Nanobody variants against a DNA-binding protein from Pseudomonadota

Target, a DNA-binding protein from Pseudomonadota: MLASDTTYQPLPMHLSAQTHYQAELDAGRFCIQRCPQCQNHVFTPRELCPHCGAGGLRWVRASGLGTVYSTSTIARKQDAGGNYNVALIDLDEGVRMMSRVEGLAPEGVAIGLRVQAHVAQKDGRGLVLFQPAAQGGAA

Starting nanobody, numbered sequentially along the chain: EVQLVESGGGLVQPGRSLTLSCAASGFTVSNYMMGWYRQAPGKQRELVAAIHGELTLYADSVKGRFTISRDNAKNSIYLQMNSLRPEDTALYYCAADSPYGRSYDYWGQGTQVTVSS

In silico complex, binder last:
Amino acid sequence: MLASDTTYQPLPMHLSAQTHYQAELDAGRFCIQRCPQCQNHVFTPRELCPHCGAGGLRWVRASGLGTVYSTSTIARKQDAGGNYNVALIDLDEGVRMMSRVEGLAPEGVAIGLRVQAHVAQKDGRGLVLFQPAAQGGAA
Amino acid sequence: EVQLVESGGGLVQPGRSLTLSCAASGFTVSNYMMGWYRQAPGKQRELVAAIHGELTLYADSVKGRFTISRDNAKNSIYLQMNSLRPEDTALYYCAADSPYGRSYDYWGQGTQVTVSS
């Protein structure tokens, strides 16, 4: 099922796909592409759909929800910031991205953990980071 | 047209090192998630290492022994394999973007690594 996104107005389309993606992140928006022909979502940003070859990929807001597919703790000296997580995240839209999961110890990030993206700013540039998703309450 | 060409496999003794290379054409490797996967006979394909931007990720079984890297000038990724063990014997594949079947698959033909006395 494709995400609903037609009320979202992306930046003017005179930028390469990667440049457009970064510009949206710099503005605080996490966006991915959707193919108008086959309706699959696309990440990483590109000009042609990898599933069907169509051009004209549309920008949509990502839900930001996903599941940790693979995870690693990267050792780093404390004076350089200490250990940190790197993970592969399967977004609910059916694409995969690499990022960091924060909000818990790096070693505590487990395969299958539900996570929620947010856009952070680092050195004047936006980036996507993840944190554990709030557990759905119930009924 | 996307193409991925692996090289560098071979027969080596346990404890030795080997470097695999993957040359890409039809896209810029620095813009994509790239990975090395392996499949031993009778086993499922497994992720070995992945790289995207400045981030790298490794399977637990190879952490500390293998290193993935990228050379943007050669549009290539590499897998440096140190301290090889017989259980590393497998056909090694280079892949681009989510080869897990959640988007499109681009795979090389594979390069065989055999670690044997």
């Amino acid at each position: 099922m494709l995400a609903s996104d037609t009320t979202y107005q992306p930046l003017p389309m005179h930028l390469s796909a990667q440049t457009h993606y970064q510009a949206e992140l710099d503005a605080g928006r996490f966006c991915i592409q959707r193919c108008p022909q086959c309706q699959n979502h696309v990440f990483t940003p590109r000009e042609l759909c990898p599933h069907c070859g169509a051009g004209g990929l549309r920008w949509v807001r990502a839900s930001g929800l996903g599941t940790v597919y693979s995870t690693s703790t990267i050792a780093r000296k404390q004076d350089a910031g200490g250990n940190y997580n790197v993970a592969l995240i399967d977004l609910d839209e059916g694409v995969r991205m690499m990022s960091r999961v924060e909000g818990l110890a790096p070693e505590g990030v487990a395969i299958g953990l539900r996570v929620q993206a947010h856009v952070a700013q680092k050195d004047g540039r936006g980036l996507v980071l993840f944190q554990p998703a709030a557990q759905g309450g119930a009924a | 047209e996307v193409q991925l060409v692996e090289s560098g496999g071979g027969l080596v003794q346990p404890g030795r090192s080997l470097t695999l290379s993957c040359a890409a054409s039809g896209f810029t490797v620095s813009n994509y998630m790239m990975g090395w996967y392996r499949q031993a006979p009778g086993k499922q394909r497994e992720l070995v290492a992945a790289i995207h931007g400045e981030l790298t990720l490794y399977a637990d079984s190879v952490k500390g022994r293998f290193t993935i890297s990228r050379d943007n000038a050669k549009n290539s990724i590499y897998l440096q394999m140190n301290s090889l063990r017989p259980e590393d014997t497998a056909l090694y594949y280079c892949a681009a973007d989510s080869p897990y079947g959640r988007s499109y698959d681009y795979w090389g033909q594979g390069t065989q690594v055999t670690v044997s006395s």

All structures and binding outcomes here were predicted computationally, and none was measured in an experiment.

The first candidate, L57M, came out behind the reference (the best design so far, here the start) in predicted affinity. Leu57, in the binder's CDR2, had rested against target Ser72, Val86 and Ala87, whereas the variant could not be placed reliably. This patch may prefer branched leucine to the longer, more flexible methionine.

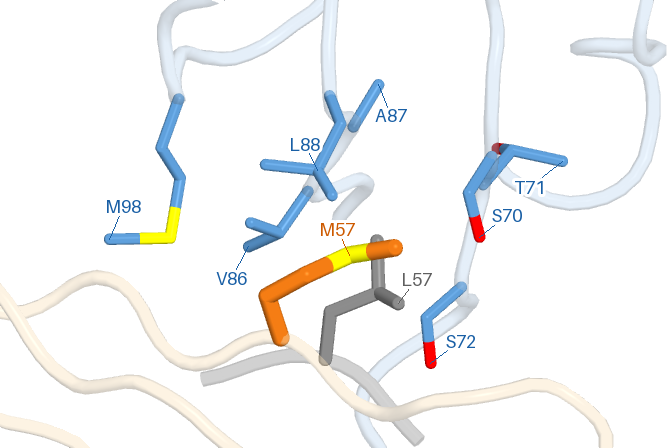
L57M near target Ser72, Val86 and Ala87, with the old side chain gray, the new one orange and target residues blue. Throughout, dashed lines are the polar contacts of just the one model drawn; the text goes by what most predictions agree on, which may be fewer bonds.

Predicted affinity after S103P+Y106I stood below that of the reference. Neither CDR3 residue had touched the target consistently, and the variant's pose was uncertain, so the contacts did not explain the loss.

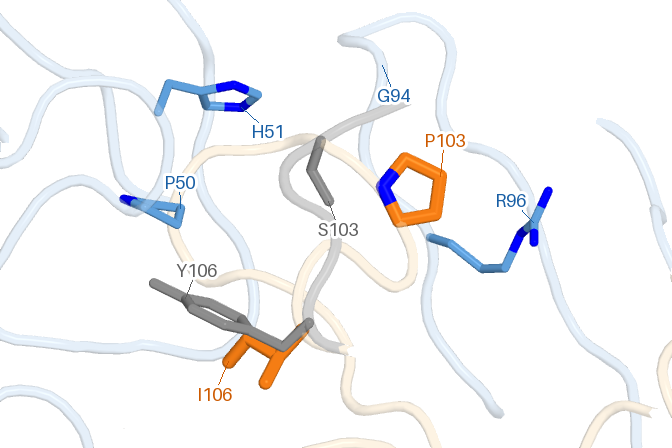
S103P+Y106I, overlaid on the earlier pose, near target Pro50, His51, Gly94 and Arg96.

S98E+Y100E led to a predicted loss of affinity. Both CDR3 residues had grazed target Arg96, and the variant had no dependable pose. Glutamate can pair with arginine, but only when geometry allows, and burying it unpaired is costly.

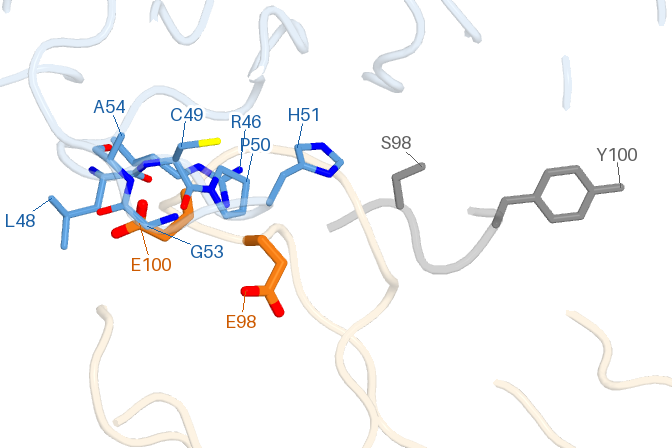
S98E+Y100E, overlaid on the earlier pose, near target Arg46, Pro50 and His51.

According to the prediction, Y32F+L55I bound worse than the reference. Tyr32 in CDR1 had brushed target Thr44 and Arg46, while Leu55 in CDR2 had lain against target Val86, Met98, Ser99 and Arg100. No reliable pose emerged, and either the missing hydroxyl at 32 or the shifted branch at 55 could have been responsible.

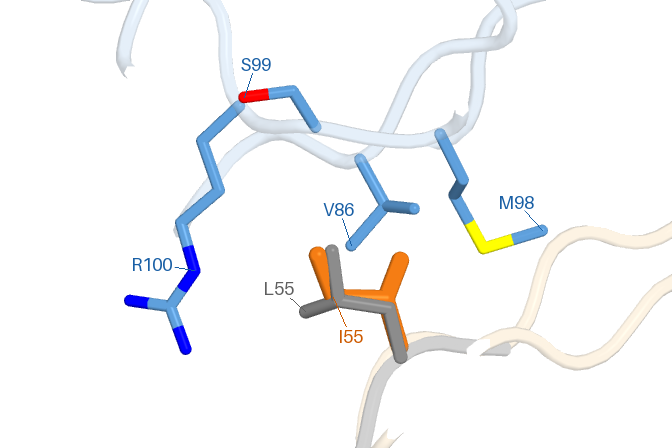
L55I, overlaid on the earlier pose, near target Val86, Met98, Ser99 and Arg100.

N31S+L55Y came out about even with the reference in computed affinity and was not kept. Ser31 in CDR1 touched target Gln18 and Thr44 as lightly as asparagine had. Binder Tyr55 covered the same residues as leucine, suggesting room for an aromatic ring there.

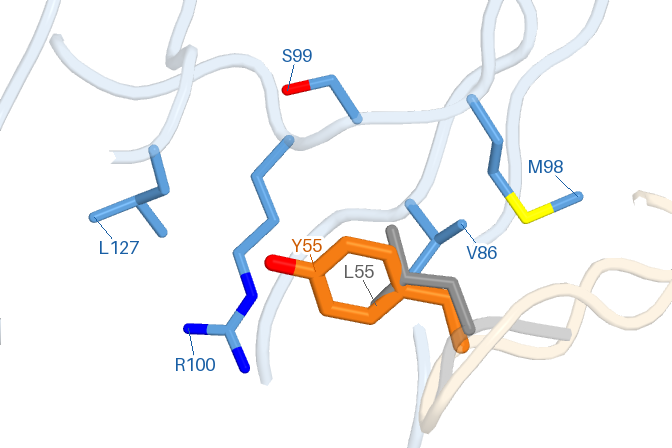
L55Y beside target Val86, Met98, Ser99 and Arg100.

After Y58R+R102N, modelled affinity stood below the reference's. Tyr58 in CDR2 had only skimmed target Ser72, and Arg102 in CDR3 had lacked a steady partner. With the variant's placement unresolved, the cause remained unclear.

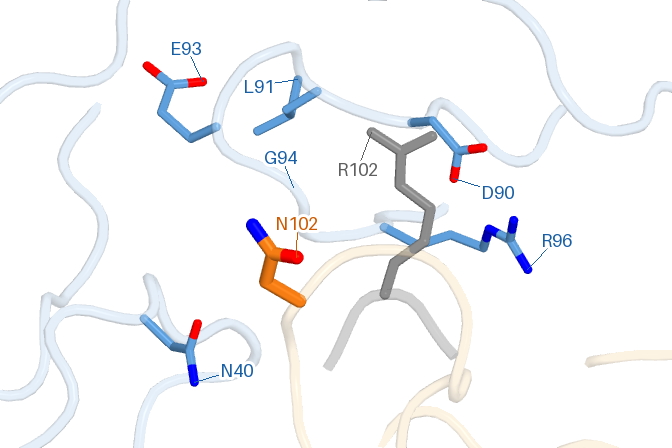
R102N near target Asp90, Glu93, Gly94 and Arg96.

M33V+Y104F brought a drop in predicted affinity. Met33 in CDR1 had leaned on target Met98, and Tyr104 in CDR3 had grazed target Pro50 and His51. Valine may have been too short, but this paired change gave no trustworthy pose to check.

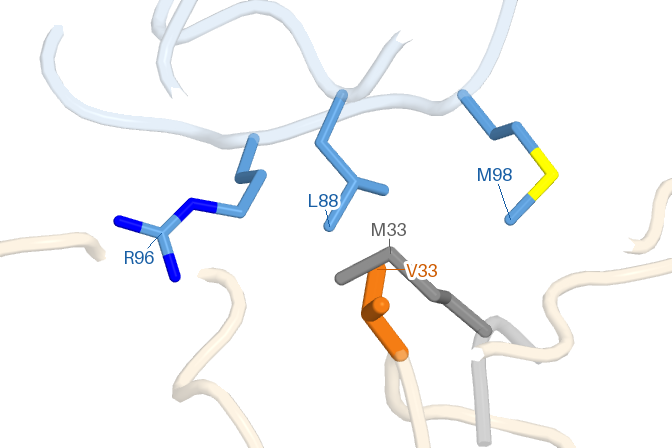
M33V near target Leu88, Arg96 and Met98.

R102Y+Y106W was predicted to bind worse than the reference, still the starting design. Neither CDR3 position had held a stable contact, and the new aromatic side chains yielded no convincing complex, leaving the loss unexplained.

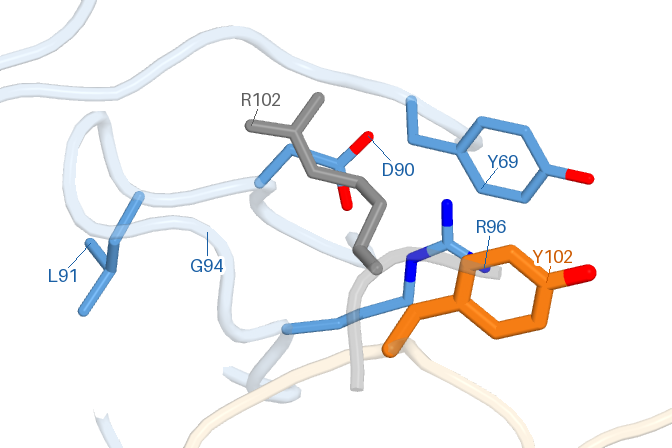
R102Y, overlaid on the earlier pose, near target Asp90, Gly94 and Arg96.

P99G+Y100S came out ahead in predicted affinity and became the reference. In CDR3, Pro99 had made no steady contact, whereas Gly99 lightly touched target His41 through Thr44, Arg46, Pro50 and His51. Binder Ser100 settled against target Pro50, replacing tyrosine's glancing contact with target Arg96. Removing a rigid proline and a bulky ring together probably let the loop fit closer.

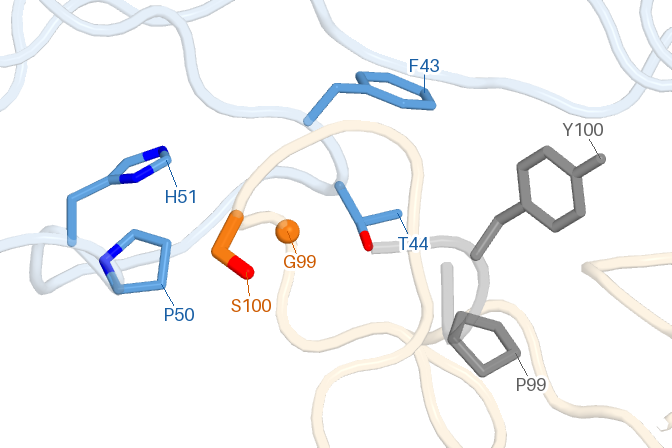
P99G+Y100S near target Phe43, Thr44, Pro50 and His51, with the old binder overlaid on the new pose.

Computed affinity after M33I+G101I stood far above the reference's, and both mutations were carried forward. Binder Met33 had by now been lying against target Leu88 and Met98; Ile33 kept Leu88 and exchanged Met98 for Met97. Binder Gly101 had merely brushed target His51 and Gly94 through Arg96. Ile101 packed against target Asp90, Gly94, Val95 and Arg96 and formed a backbone-to-backbone hydrogen bond with Gly94. Binder Ser100 also gained a hydrogen bond to target His51. A hydrophobic side chain at 101 plausibly anchored the loop, though the two mutations were not tested separately.

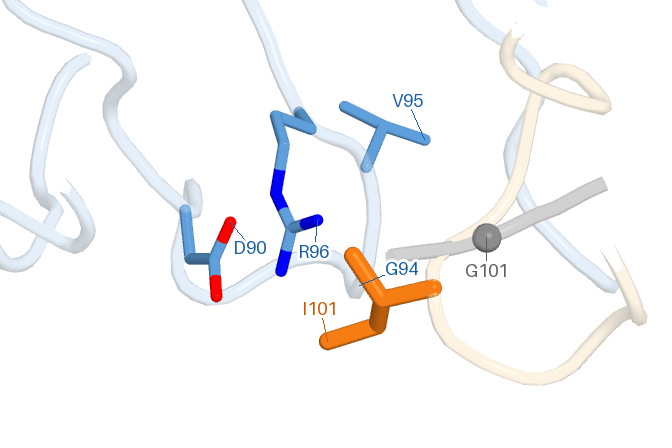
G101I beside target Asp90, Gly94, Val95 and Arg96.

H52N+L55M produced a large predicted loss of affinity. In CDR2, His52 had contacted target Thr44 and Met98, but Asn52 reached only Met98. Binder Met55 kept target Met98 and Ser99 while losing Val86 and Arg100. Thinner packing at either position could have contributed.

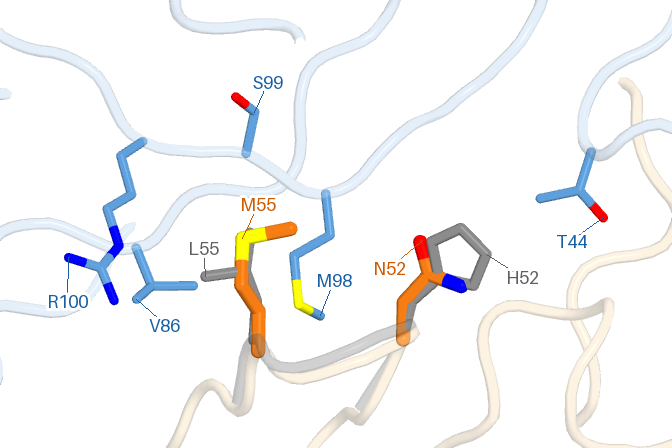
H52N+L55M near target Thr44, Val86, Met98 and Arg100.

According to the prediction, S98G bound better than the reference, and so replaced it. Binder residue 98 hydrogen-bonded to target Arg46 through its backbone both before and after. The differences lay nearby: binder Ile33 now met target Thr44, and binder Asp97 gained hydrogen bonds to that threonine's backbone and side chain, although binder Ser100 lost its packing against target His51. Glycine's conformational freedom may have let its neighbours seat better.

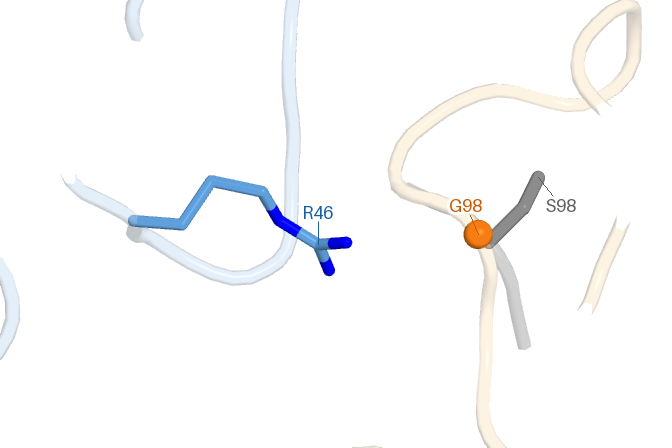
S98G beside target Arg46.

S100N+I101V came out behind the reference in modelled affinity. Binder Asn100 hydrogen-bonded to the backbone of target His41, where serine had bonded to target His51. Binder Val101 kept the backbone bond to target Gly94 but, one carbon smaller, no longer packed against target Asp90 or Arg96. The newly gained contacts with target Thr44 also disappeared, suggesting that the pair had shifted the loop.

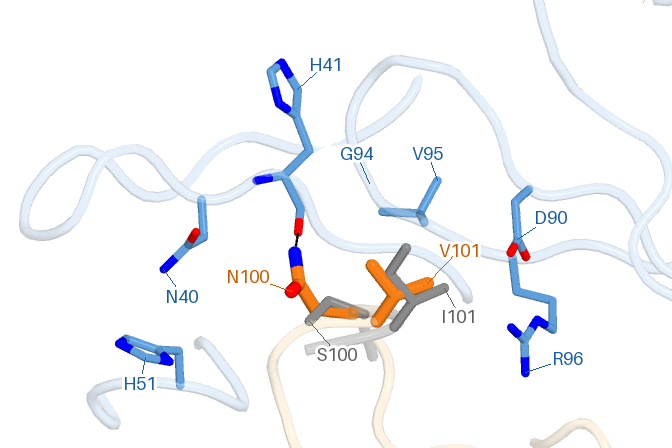
S100N+I101V near target His41, His51, Gly94 and Val95.

Predicted affinity after I101D stood far below the reference's. Isoleucine's packing and backbone bond gave way to faint contacts with target Asn40 and Gly94. Hydrogen bonds from the binder's Asp97 backbone to target Arg46, and from its Ser100 to target His51, were lost too. This single mutation supported an anchoring role for Ile101, at a site where a short carboxylate would pack poorly and might be repelled by target Asp90.

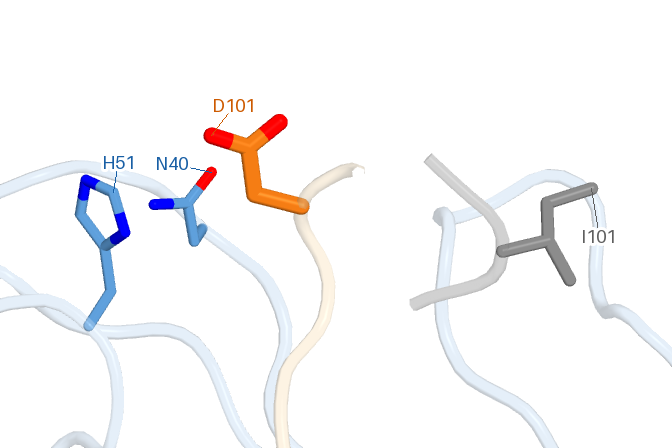
I101D near target Asn40 and His51, with the old binder overlaid on the new pose.

A50E led to a steep fall in predicted affinity. Ala50 in CDR2 had just reached target Met98, and the variant could not be positioned with confidence. A larger, charged side chain probably fitted badly beside that nonpolar residue.

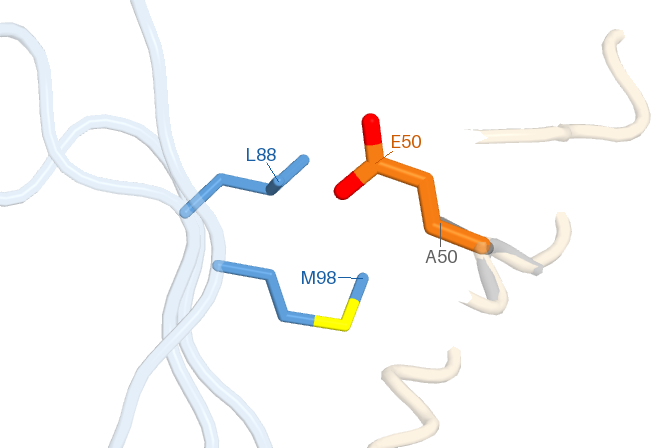
A50E, overlaid on the earlier pose, near target Leu88 and Met98.

L57W was predicted to bind far worse than the reference. Binder Leu57 had contacted target Thr71, Ser72, Val86 and Ala87. Trp57 lay along target Ser70 through Ser72 and hydrogen-bonded to the Thr71 backbone, leaving Val86 and Ala87. Binder Lys63 switched its hydrogen bond from the target's Thr73 backbone to Ser72, and binder Asp97 lost its bonds to target Thr44. The new polar contacts apparently could not make up for leucine's fit.

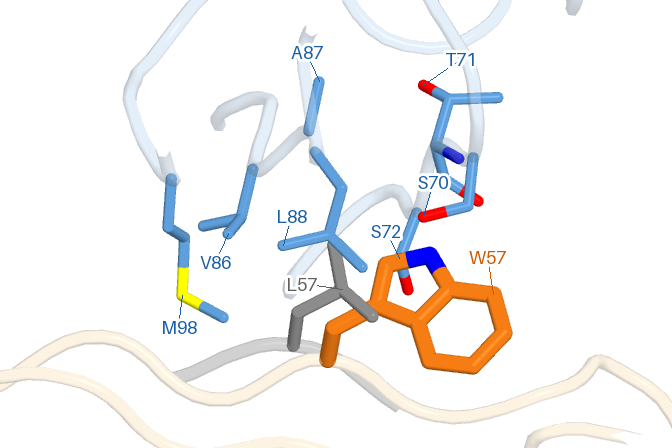
L57W near target Ser70, Thr71, Ser72, Val86 and Ala87.

I51A+I101R came out far behind the reference in computed affinity. Position 51 in CDR2 grazed target Met98 either way. Binder Arg101 only skimmed target Gly94 and Arg96, and binder Asp97 lost its backbone-mediated bonds with target Thr44 and Arg46. As with aspartate, a charge at 101 seemed a poor substitute for hydrophobic packing, although I51A may have contributed.

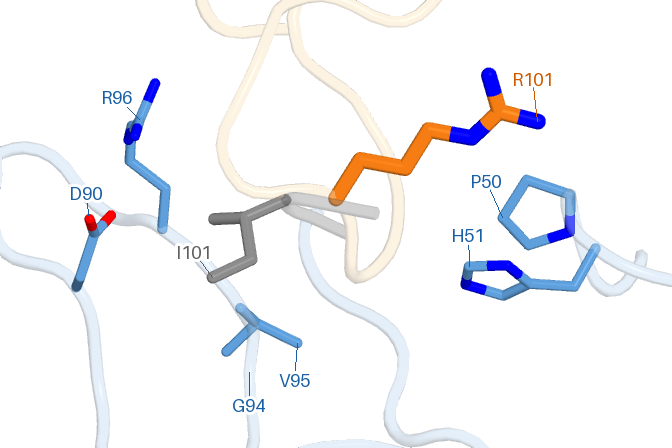
I101R near target Asp90, Gly94, Val95 and Arg96.

After G99M, predicted affinity stood far below that of the reference. Binder Gly99 had formed a backbone-to-backbone hydrogen bond with target Phe43, which Met99 hardly touched. Backbone bonds from binder Asp97 and Gly98 to target Arg46 vanished, as did the bond from binder Ser100 to target His51. The added side chain probably pushed this stretch away from the surface.

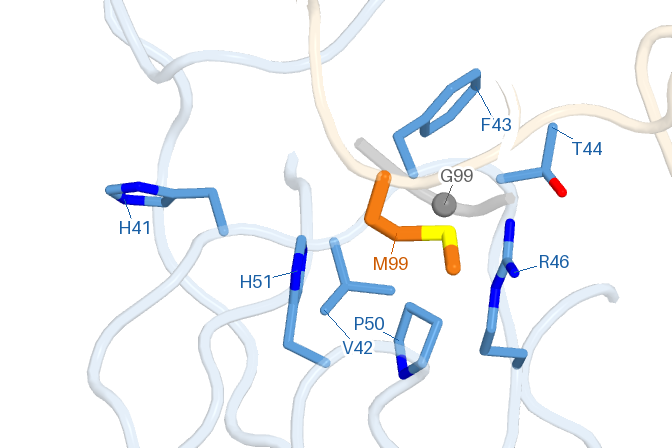
G99M near target Phe43, Thr44, Arg46 and His51.

The best design overall, predicted to bind far better than the start, carried M33I+S98G+P99G+Y100S+G101I: EVQLVESGGGLVQPGRSLTLSCAASGFTVSNYIMGWYRQAPGKQRELVAAIHGELTLYADSVKGRFTISRDNAKNSIYLQMNSLRPEDTALYYCAADGGSIRSYDYWGQGTQVTVSS

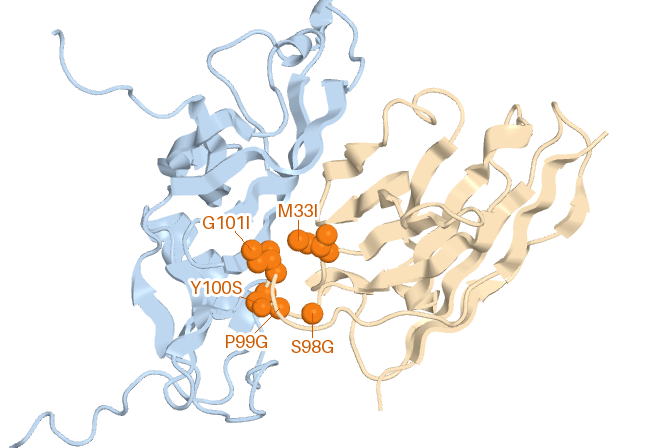
The final complex, with the target pale blue, the binder pale orange and side chains that differ from the start as orange spheres.

The predictions favored a CDR3 that lay close enough to bond through its backbone. Binder Asp97 hydrogen-bonded to target Thr44 and formed a salt bridge with target Arg46, while the small Gly98, Gly99 and Ser100 that followed bonded to target Arg46, Phe43 and His51, respectively. At binder position 101, hydrophobic isoleucine best suited the patch formed by target Asp90 and Gly94 through Arg96.

Outside CDR3, they favored well-fitted packing: binder Ile33 against target Thr44 and Met97, binder His52 against target Met98, and binder leucines at 55 and 57 around target Val86, with tyrosine apparently tolerated at 55. The clearest things to avoid were bulk at binder position 99, charge at 101, glutamate at 50, and methionine or tryptophan at 57.